The target was an acyl-CoA thioester hydrolase from Streptomyces. Its binding site lay mainly across a set of β-strands, bordered by loops and a helix near the C-terminus.

Target sequence: MRVRVPFSDVDMHGHVHNGVYFSYVETALNTFLREAGLSGSFDPQRNDVVYHVRRTEFVYHSPAGFEDLLDVTPHVSRVGTKSLTFAAAVTRAEDGRPVADAEVVWVCVDRRSGRTTPVPGPTRAALASAAAERLAPAPEDG

Starting binder, a nanobody of 113 residues: QVQLQESGGGLVQAGGSLRLSCAASGNIYRILRMGWYRQAPGKEREFVAAIIYTGTASYADSVKGRFTISRDNAKNTVYLQMNSLKPEDTAVYYCASFMLKYWGQGTQVTVSS

Predicted structure:
């Protein structure tokens, strides 16, 4: 996903406010899931489970400013039993320079009980397939 | 647990070449970005090069045109080909994972004049 930094996203230092990167990452994740055909699996109105953000971490490498072009590249980092971990790299489109790294953990929750619950099997399989269509993971050699 | 192991450092004359390797092992996520950093004595650690899993690479200005980062996703290994080495390239070179979460122990590169 490519973003041109709008005027409203910069703070008094002339840089993208740190919290705005969270919105870029969420938009990129939602775009990734839509393009993989998975929007329905994550629609809280159509499923017995919902996903809540449990944790978000950011590492900031360099600032971005008004009108900069940023590439937000999402990745499925881990499919756990009851959680999903996504990663996203934010880079300058011009030269690939790192701007921010993000890790986002979603926890799978039963919509009725509010308790954590295993990620549904079809969702797990579909995420594994979508991740494999990027760069092939290296075989584990040990 | 991810473990990062650098190799390929050593002593080389100015104008020479070295190839650094960084092998990742353990509980591997698909590592989104791997990078090389270096620290000379008395200086802060600085960015050298990074590569994301799509193959997009970025370089510090001081090494552009001389260094090339690459990755072998089948081996979970990242390489830094260092050509036209200068005495100012002398440093401990560290491999770092995405989020700067895991670091290798470092490998010494010494460039003699």
């Amino acid at each position: 996903m490519r973003v041109r930094v709008p005027f409203s996203d910069v703070d008094m230092h002339g840089h993208v406010h740190n919290g705005v990167y969270f919105s870029y990452v969420e938009t990129a994740l939602n775009t990734f899931l839509r393009e993989a055909g998975l929007s329905g699996s994550f629609d809280p109105q159509r499923n017995d489970v919902v996903y809540h953000v449990r944790r978000t971490e950011f590492v900031y490498h360099s600032p971005a400013g008004f009108e900069d072009l940023l590439d937000v590249t999402p990745h499925v980092s881990r499919v756990g039993t009851k959680s999903l971990t996504f990663a996203a790299a934010v880079t300058r489109a011009e030269d690939g320079r790192p701007v921010a790294d993000a890790e986002v953990v979603w926890v799978c929750v039963d919509r009725r009980s509010g308790r954590t619950t295993p990620v549904p099997g079809p969702t797990r399989a579909a995420l594994a397939s979508a991740a494999a269509e990027r760069l092939a993971p290296a075989p584990e050699d040990g | 647990q991810v473990q990062l192991q650098e190799s390929g450092g050593g002593l080389v004359q100015a104008g020479g070449s070295l190839r650094l390797s960084c092998a990742a092992s353990g509980n591997i996520y698909r590592i989104l970005r791997m990078g090389w950093y270096r620290q000379a004595p008395g200086k802060e650690r600085e960015f050298v090069a990074a590569i994301i899993y799509t193959g997009t690479a970025s370089y510090a200005d001081s090494v552009k045109g001389r260094f090339t980062i690459s990755r072998d996703n089948a081996k979970n290994t990242v390489y830094l080909q260092m050509n036209s080495l200068k005495p100012e390239d002398t440093a401990v070179y560290y491999c770092a994972s995405f989020m700067l979460k895991y670091w290798g122990q470092g490998t010494q590169v010494t460039v003699s004049s």

Residues are numbered sequentially along each chain, not by an antibody scheme. All structures and binding outcomes were predicted, and none was confirmed by experiment.

In the starting model, the binder's Leu32 and Phe98 covered a patch formed by target Ala87, Ala88 and Ala89. Binder Met99 lay across the neighbouring strands, while binder Arg33 and Lys101 formed salt bridges with target Asp101 and Glu103, respectively. Each variant was built from the running best, initially this design, and compared with it.

Ser58Lys, in CDR2, left the nanobody a far weaker binder in the prediction. The serine had rested against target Gly96, whereas the lysine variant could not be placed reliably. A positive charge may have been unwelcome on a loop that also carries target Arg97. The swap was discarded.

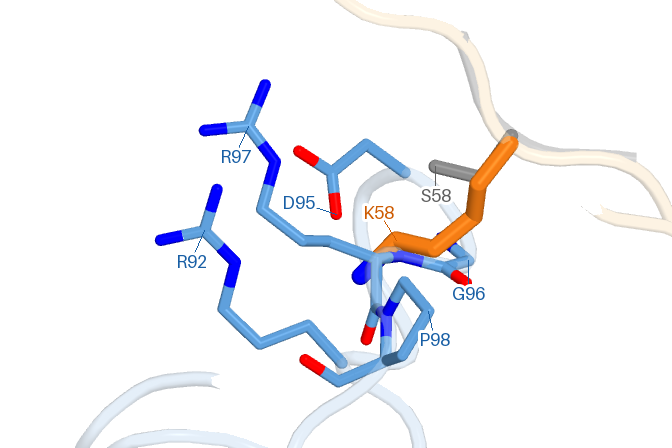
Ser58Lys laid onto the earlier design's pose near target Asp95, Gly96, Arg97 and Pro98, with the old side chain in gray, the new one in orange and target residues in blue. Only one of the repeated predictions is pictured each time, with dashes for its possible hydrogen bonds; the discussion ignores those that don't recur across predictions.

With Tyr53Phe, also in CDR2, the binder was predicted to hold the target about as tightly. The tyrosine had touched target Thr73, His75, Arg134 and Leu135 and hydrogen-bonded to the backbone of Pro74. Phenylalanine kept only the Arg134 and Leu135 contacts, suggesting that the hydroxyl and its bond brought little net benefit. The running best was unchanged.

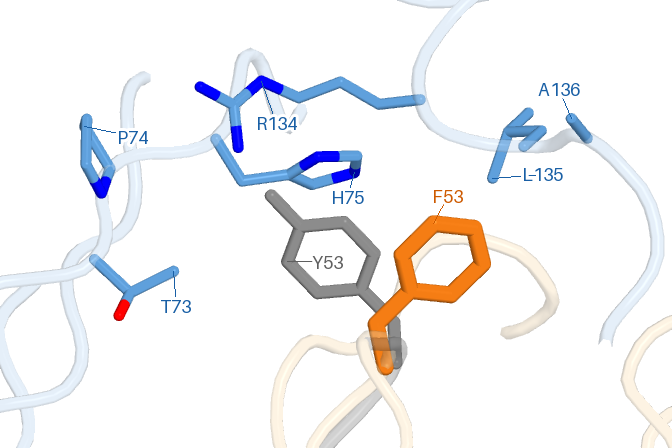
Tyr53Phe beside target Thr73, Pro74, His75, Arg134 and Leu135.

According to the model, Met99Asn in CDR3 probably lowered affinity sharply. Methionine had spanned target Glu57 to Val59 and Asp101 to Glu103, with its backbone hydrogen-bonded to Asp101. With asparagine, no dependable binding mode emerged. A short, polar amide was presumably a poor substitute for a flexible nonpolar chain lying across these strands, and methionine stayed.

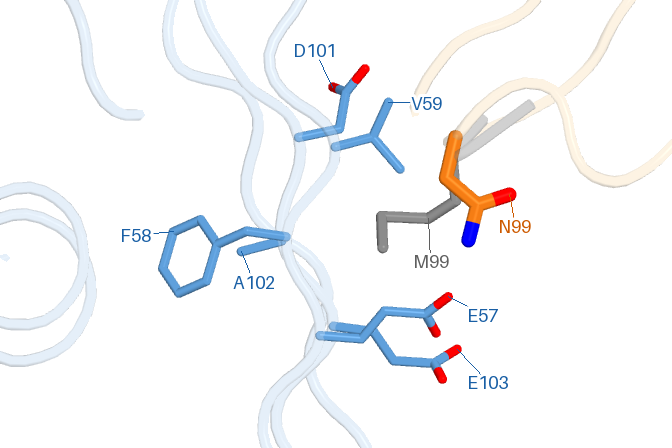
Met99Asn with target Glu57 to Val59 and Asp101 to Glu103.

For Tyr29Phe, in CDR1, the computed verdict was neutral for binding. The ring still met target Ser77 and now also reached Arg78, while the salt bridge from binder Lys101 to target Glu103 disappeared. The hydroxyl seemed dispensable, but the swap offered no advantage and was not adopted.

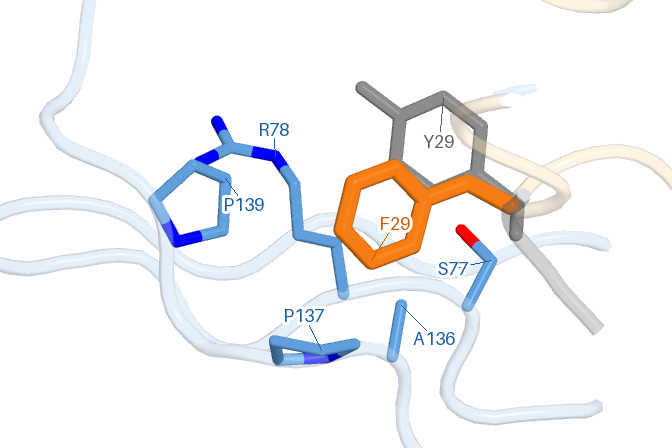
Tyr29Phe near target Ser77, Arg78 and Pro137.

The Phe98Ala variant was dropped, as it was predicted to bind worse. This CDR3 ring had covered the target's alanine patch along with Asp101 and Ala102, and without it the binder's placement became uncertain. A surface of such small side chains probably needs a larger nonpolar partner to reach and bury it.

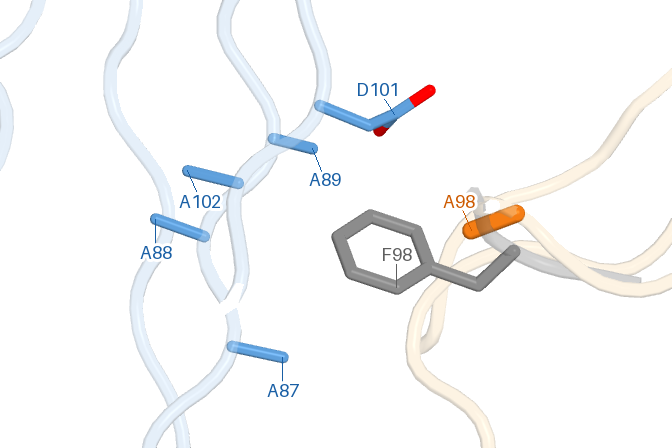
Phe98Ala over target Ala87 to Ala89, Asp101 and Ala102.

Tyr53Leu made the nanobody a stronger binder in the model and became the running best. Leucine touched only target His75, giving up the tyrosine's contacts with Thr73, Arg134 and Leu135 and its hydrogen bond to Pro74. These losses did not explain the gain, although a compact aliphatic group may have fitted more easily here than either aromatic ring.

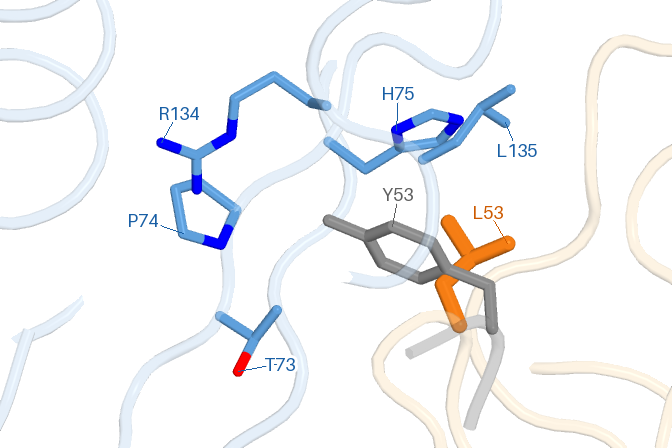
Tyr53Leu beside target Thr73, Pro74, His75, Arg134 and Leu135.

With Arg33Tyr + Phe98Trp, the modelled binder appeared to bind far less tightly. Arg33, in CDR1, had paired with target Asp101, leaned on Pro98 and hydrogen-bonded to the Val90 backbone, while binder Phe98 had covered the alanine patch. The variant had no well-defined position on the target. Loss of the charge pair, crowding by the larger indole, or both could have been responsible, and neither swap was kept.

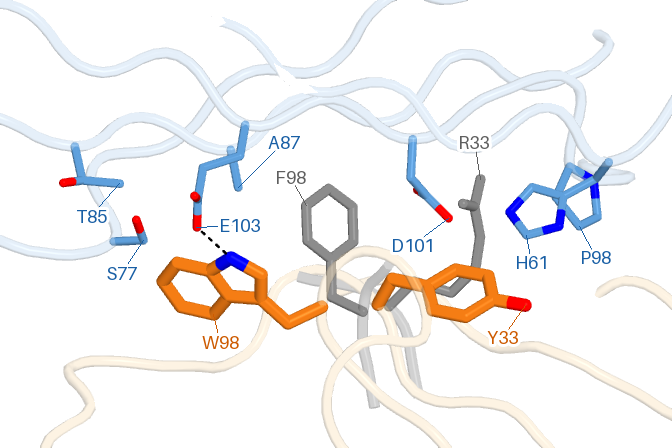
Arg33Tyr + Phe98Trp among target His61, Ala87, Pro98, Asp101 and Glu103.

By the model's estimate, Tyr29Ile probably did not alter affinity. Tyrosine had lain against target Ser77 and Arg78 in the running best, and isoleucine merely grazed them. Close packing by this side chain therefore seemed to matter little. Tyrosine was retained.

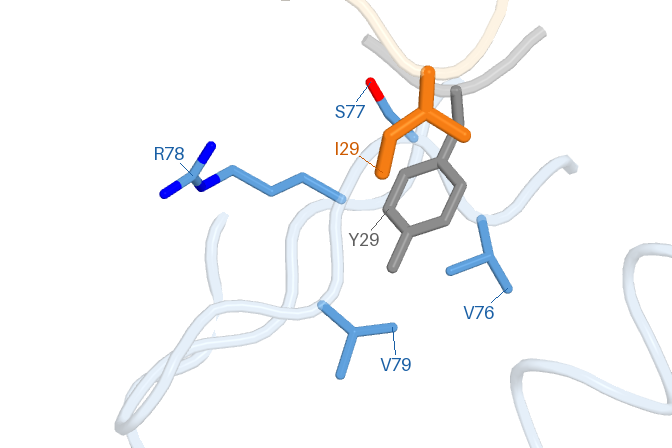
Tyr29Ile alongside target Val76, Ser77, Arg78 and Val79.

The predicted verdict on Phe98Leu + Leu100Gly was destabilizing for binding. Leu98 kept target Asp101 but lost the alanine patch and Ala102, and Gly100 made no lasting contact where leucine had met target Val59 and His61. Elsewhere, binder Leu32 parted from target His75, and binder Arg33 from target Val90 and Pro98. New contacts from binder Tyr29 and Lys101 evidently did not compensate. Reduced nonpolar coverage by CDR3 was a plausible cause, though it could not be assigned to either swap, and the pair was rejected.

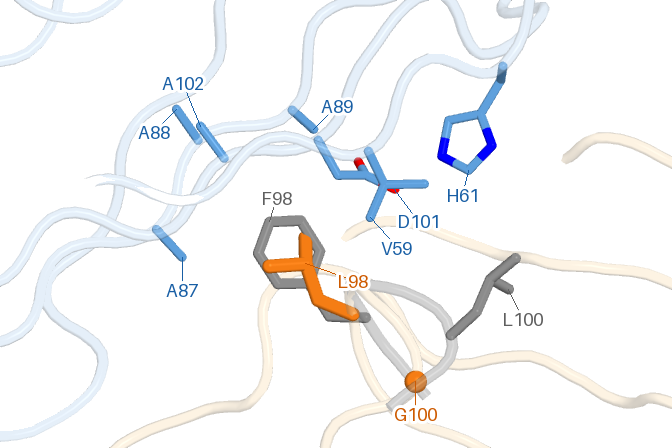
Phe98Leu + Leu100Gly with target Val59, His61, Ala87 to Ala89 and Asp101.

The Ile52Asn variant was set aside, with far worse predicted binding. This CDR2 isoleucine had sat against target Thr73, and its replacement left the complex without a trustworthy arrangement. The contact looked modest, but a polar amide may have been costly to shield from water there.

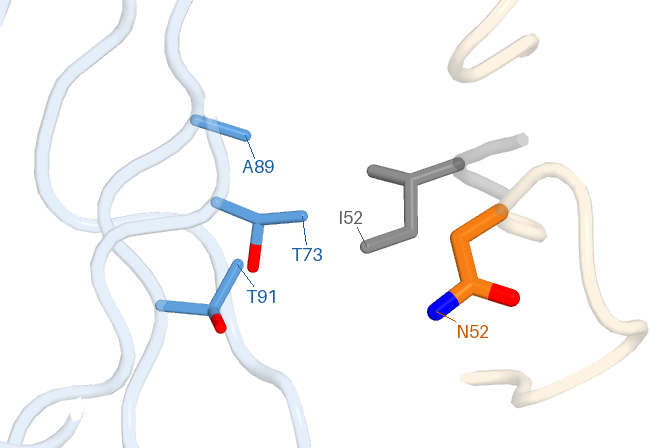
Ile52Asn near target Thr73, Ala89 and Thr91.

Tyr29Phe, now made on the Leu53 background, left an equally good binder by prediction. The ring exchanged its contacts with target Ser77 and Arg78 for packing against Leu135. That it could change partners at no evident cost again suggested a tolerant position, and the running best stood.

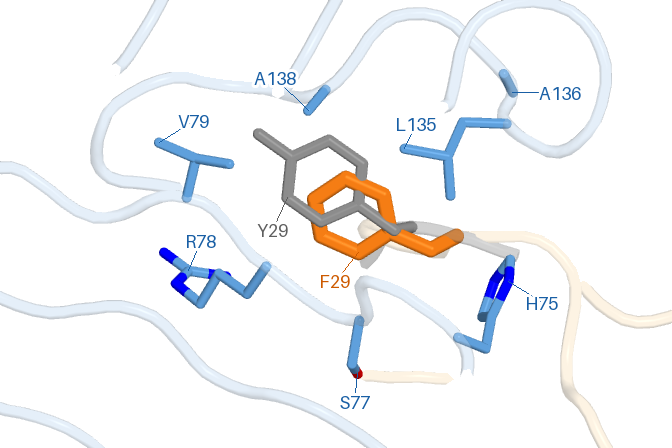
Tyr29Phe with target His75, Ser77, Arg78 and Leu135.

With Ile52Arg, the binder was expected to bind far less tightly. Isoleucine had packed against target Thr73, but the arginine variant could not be positioned with any certainty. Since a small neutral amide and a long cation had both fared badly, the position seemed to need isoleucine's nonpolar character or branched shape. Isoleucine remained.

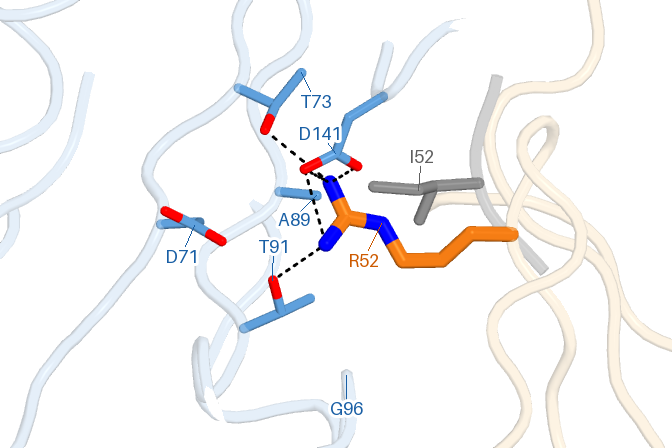
Ile52Arg near target Asp71, Thr73, Ala89 and Thr91.

Per the model, Arg30Gly in CDR1 probably boosted affinity greatly, and it was carried forward. Arginine had pressed against target Leu135, whereas glycine only brushed Leu135 and His75. Next door, however, binder Tyr29 gained a backbone hydrogen bond to target His75. Removing the long side chain, or adding glycine's conformational freedom, may have let the loop settle against the target strand.

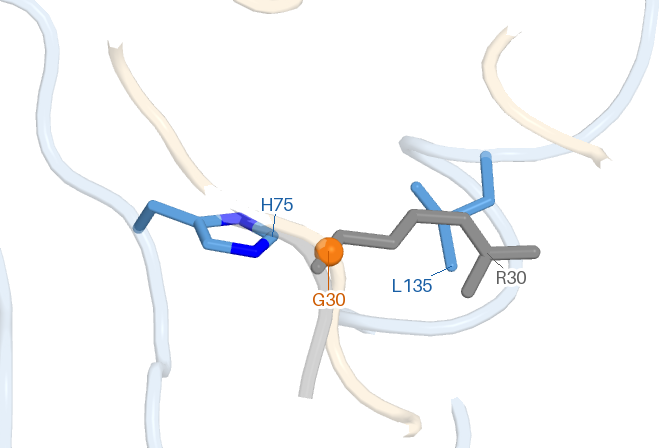
Arg30Gly beside target His75 and Leu135.

For Leu100Ser, the calculation returned a verdict of destabilizing for binding. Leucine had touched target His61, while serine found no stable partner. The hydrogen bonds from binder Arg33 to target Val90 and from binder Met99 to target Asp101 were also lost, although binder Tyr29 reached target Ala128 and binder Lys101 paired with target Glu103. A nonpolar side chain here probably helped seat CDR3, and leucine was kept.

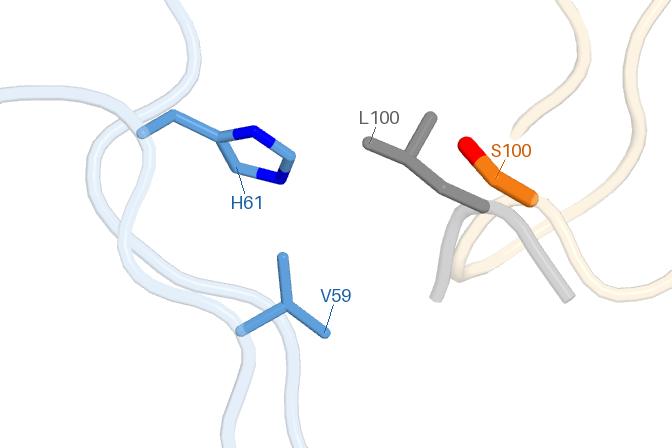
Leu100Ser next to target Val59 and His61.

The Ala50Ser + Ser58Tyr variant was kept as the running best, being predicted to bind better. Binder position 50 only skimmed target Pro98, before and after. Tyr58 extended the serine's contact with target Gly96 to Arg97 and Pro98 and hydrogen-bonded to Arg97. Elsewhere, binder Lys101 gained a salt bridge to target Glu103 but approached the like-charged Arg55. Binder Phe98 lost target Ala88, and the hydrogen bonds to target Val90 and Asp101 lapsed. The contacts pointed toward the tyrosine, whose broad ring suits packing along a loop, but neither CDR2 swap was tested alone.

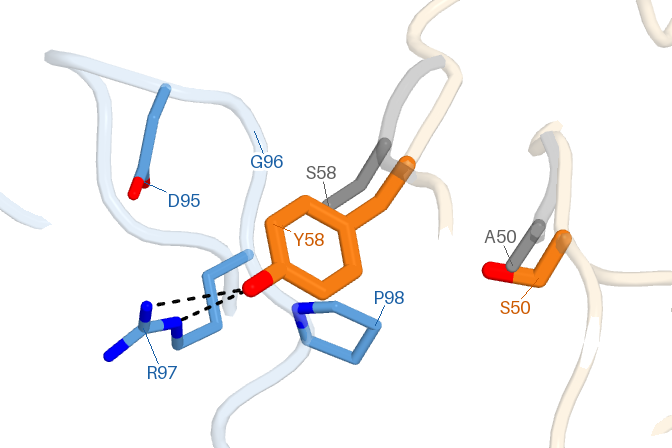
Ala50Ser + Ser58Tyr by target Asp95, Gly96, Arg97 and Pro98.

Met99Leu left predicted binding about as strong as before. Leucine preserved the methionine's contacts except that with target Phe58, and binder Ile52 picked up contact with target Thr73. Set beside the asparagine result, this suggested that nonpolar bulk mattered more than methionine itself. The swap was not carried forward.

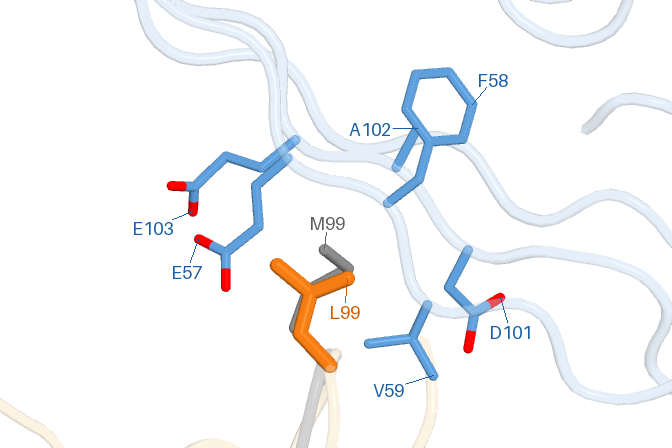
Met99Leu with target Glu57 to Val59 and Asp101 to Glu103.

The best design overall carried Arg30Gly + Ala50Ser + Tyr53Leu + Ser58Tyr. It was predicted to bind far better than the starting nanobody, with a confidently modelled interface.

Final sequence: QVQLQESGGGLVQAGGSLRLSCAASGNIYGILRMGWYRQAPGKEREFVASIILTGTAYYADSVKGRFTISRDNAKNTVYLQMNSLKPEDTAVYYCASFMLKYWGQGTQVTVSS

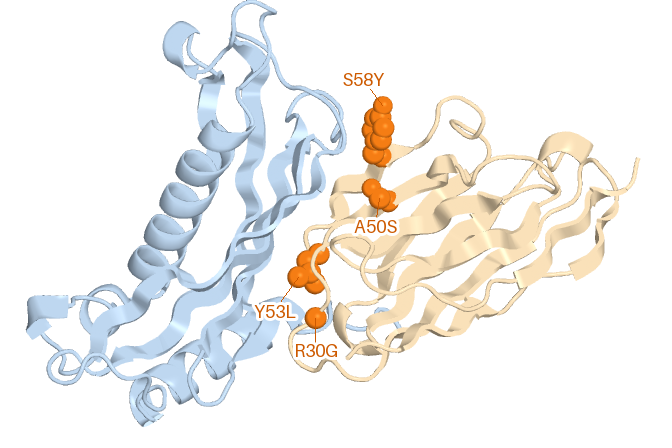
The whole final complex, with the target in pale blue, the binder in pale orange and the side chains that differ from the start as orange spheres.

Taken together, the predictions favoured a binder that covered the target's strands with nonpolar side chains. These included Phe98 at the alanine patch, alongside the untested Leu32, and methionine or leucine at position 99. Isoleucine was preferred at binder position 52 and leucine at 100, although neither showed a direct contact in the final model. Around this centre, the predictions favoured leucine over an aromatic ring at 53, and glycine at 30, with the backbone of binder residues 29 and 30 hydrogen-bonded to target His75. They also favoured binder Tyr58, introduced with Ser50, along the target loop from Gly96 to Pro98.

Binder Arg33 kept its salt bridge to target Asp101 in the final design, though its contribution was never isolated, and position 29 accepted tyrosine, phenylalanine or isoleucine. The predictions argued against polar replacements at binder positions 52, 99 and 100, lysine at 58, and removal of the ring at 98.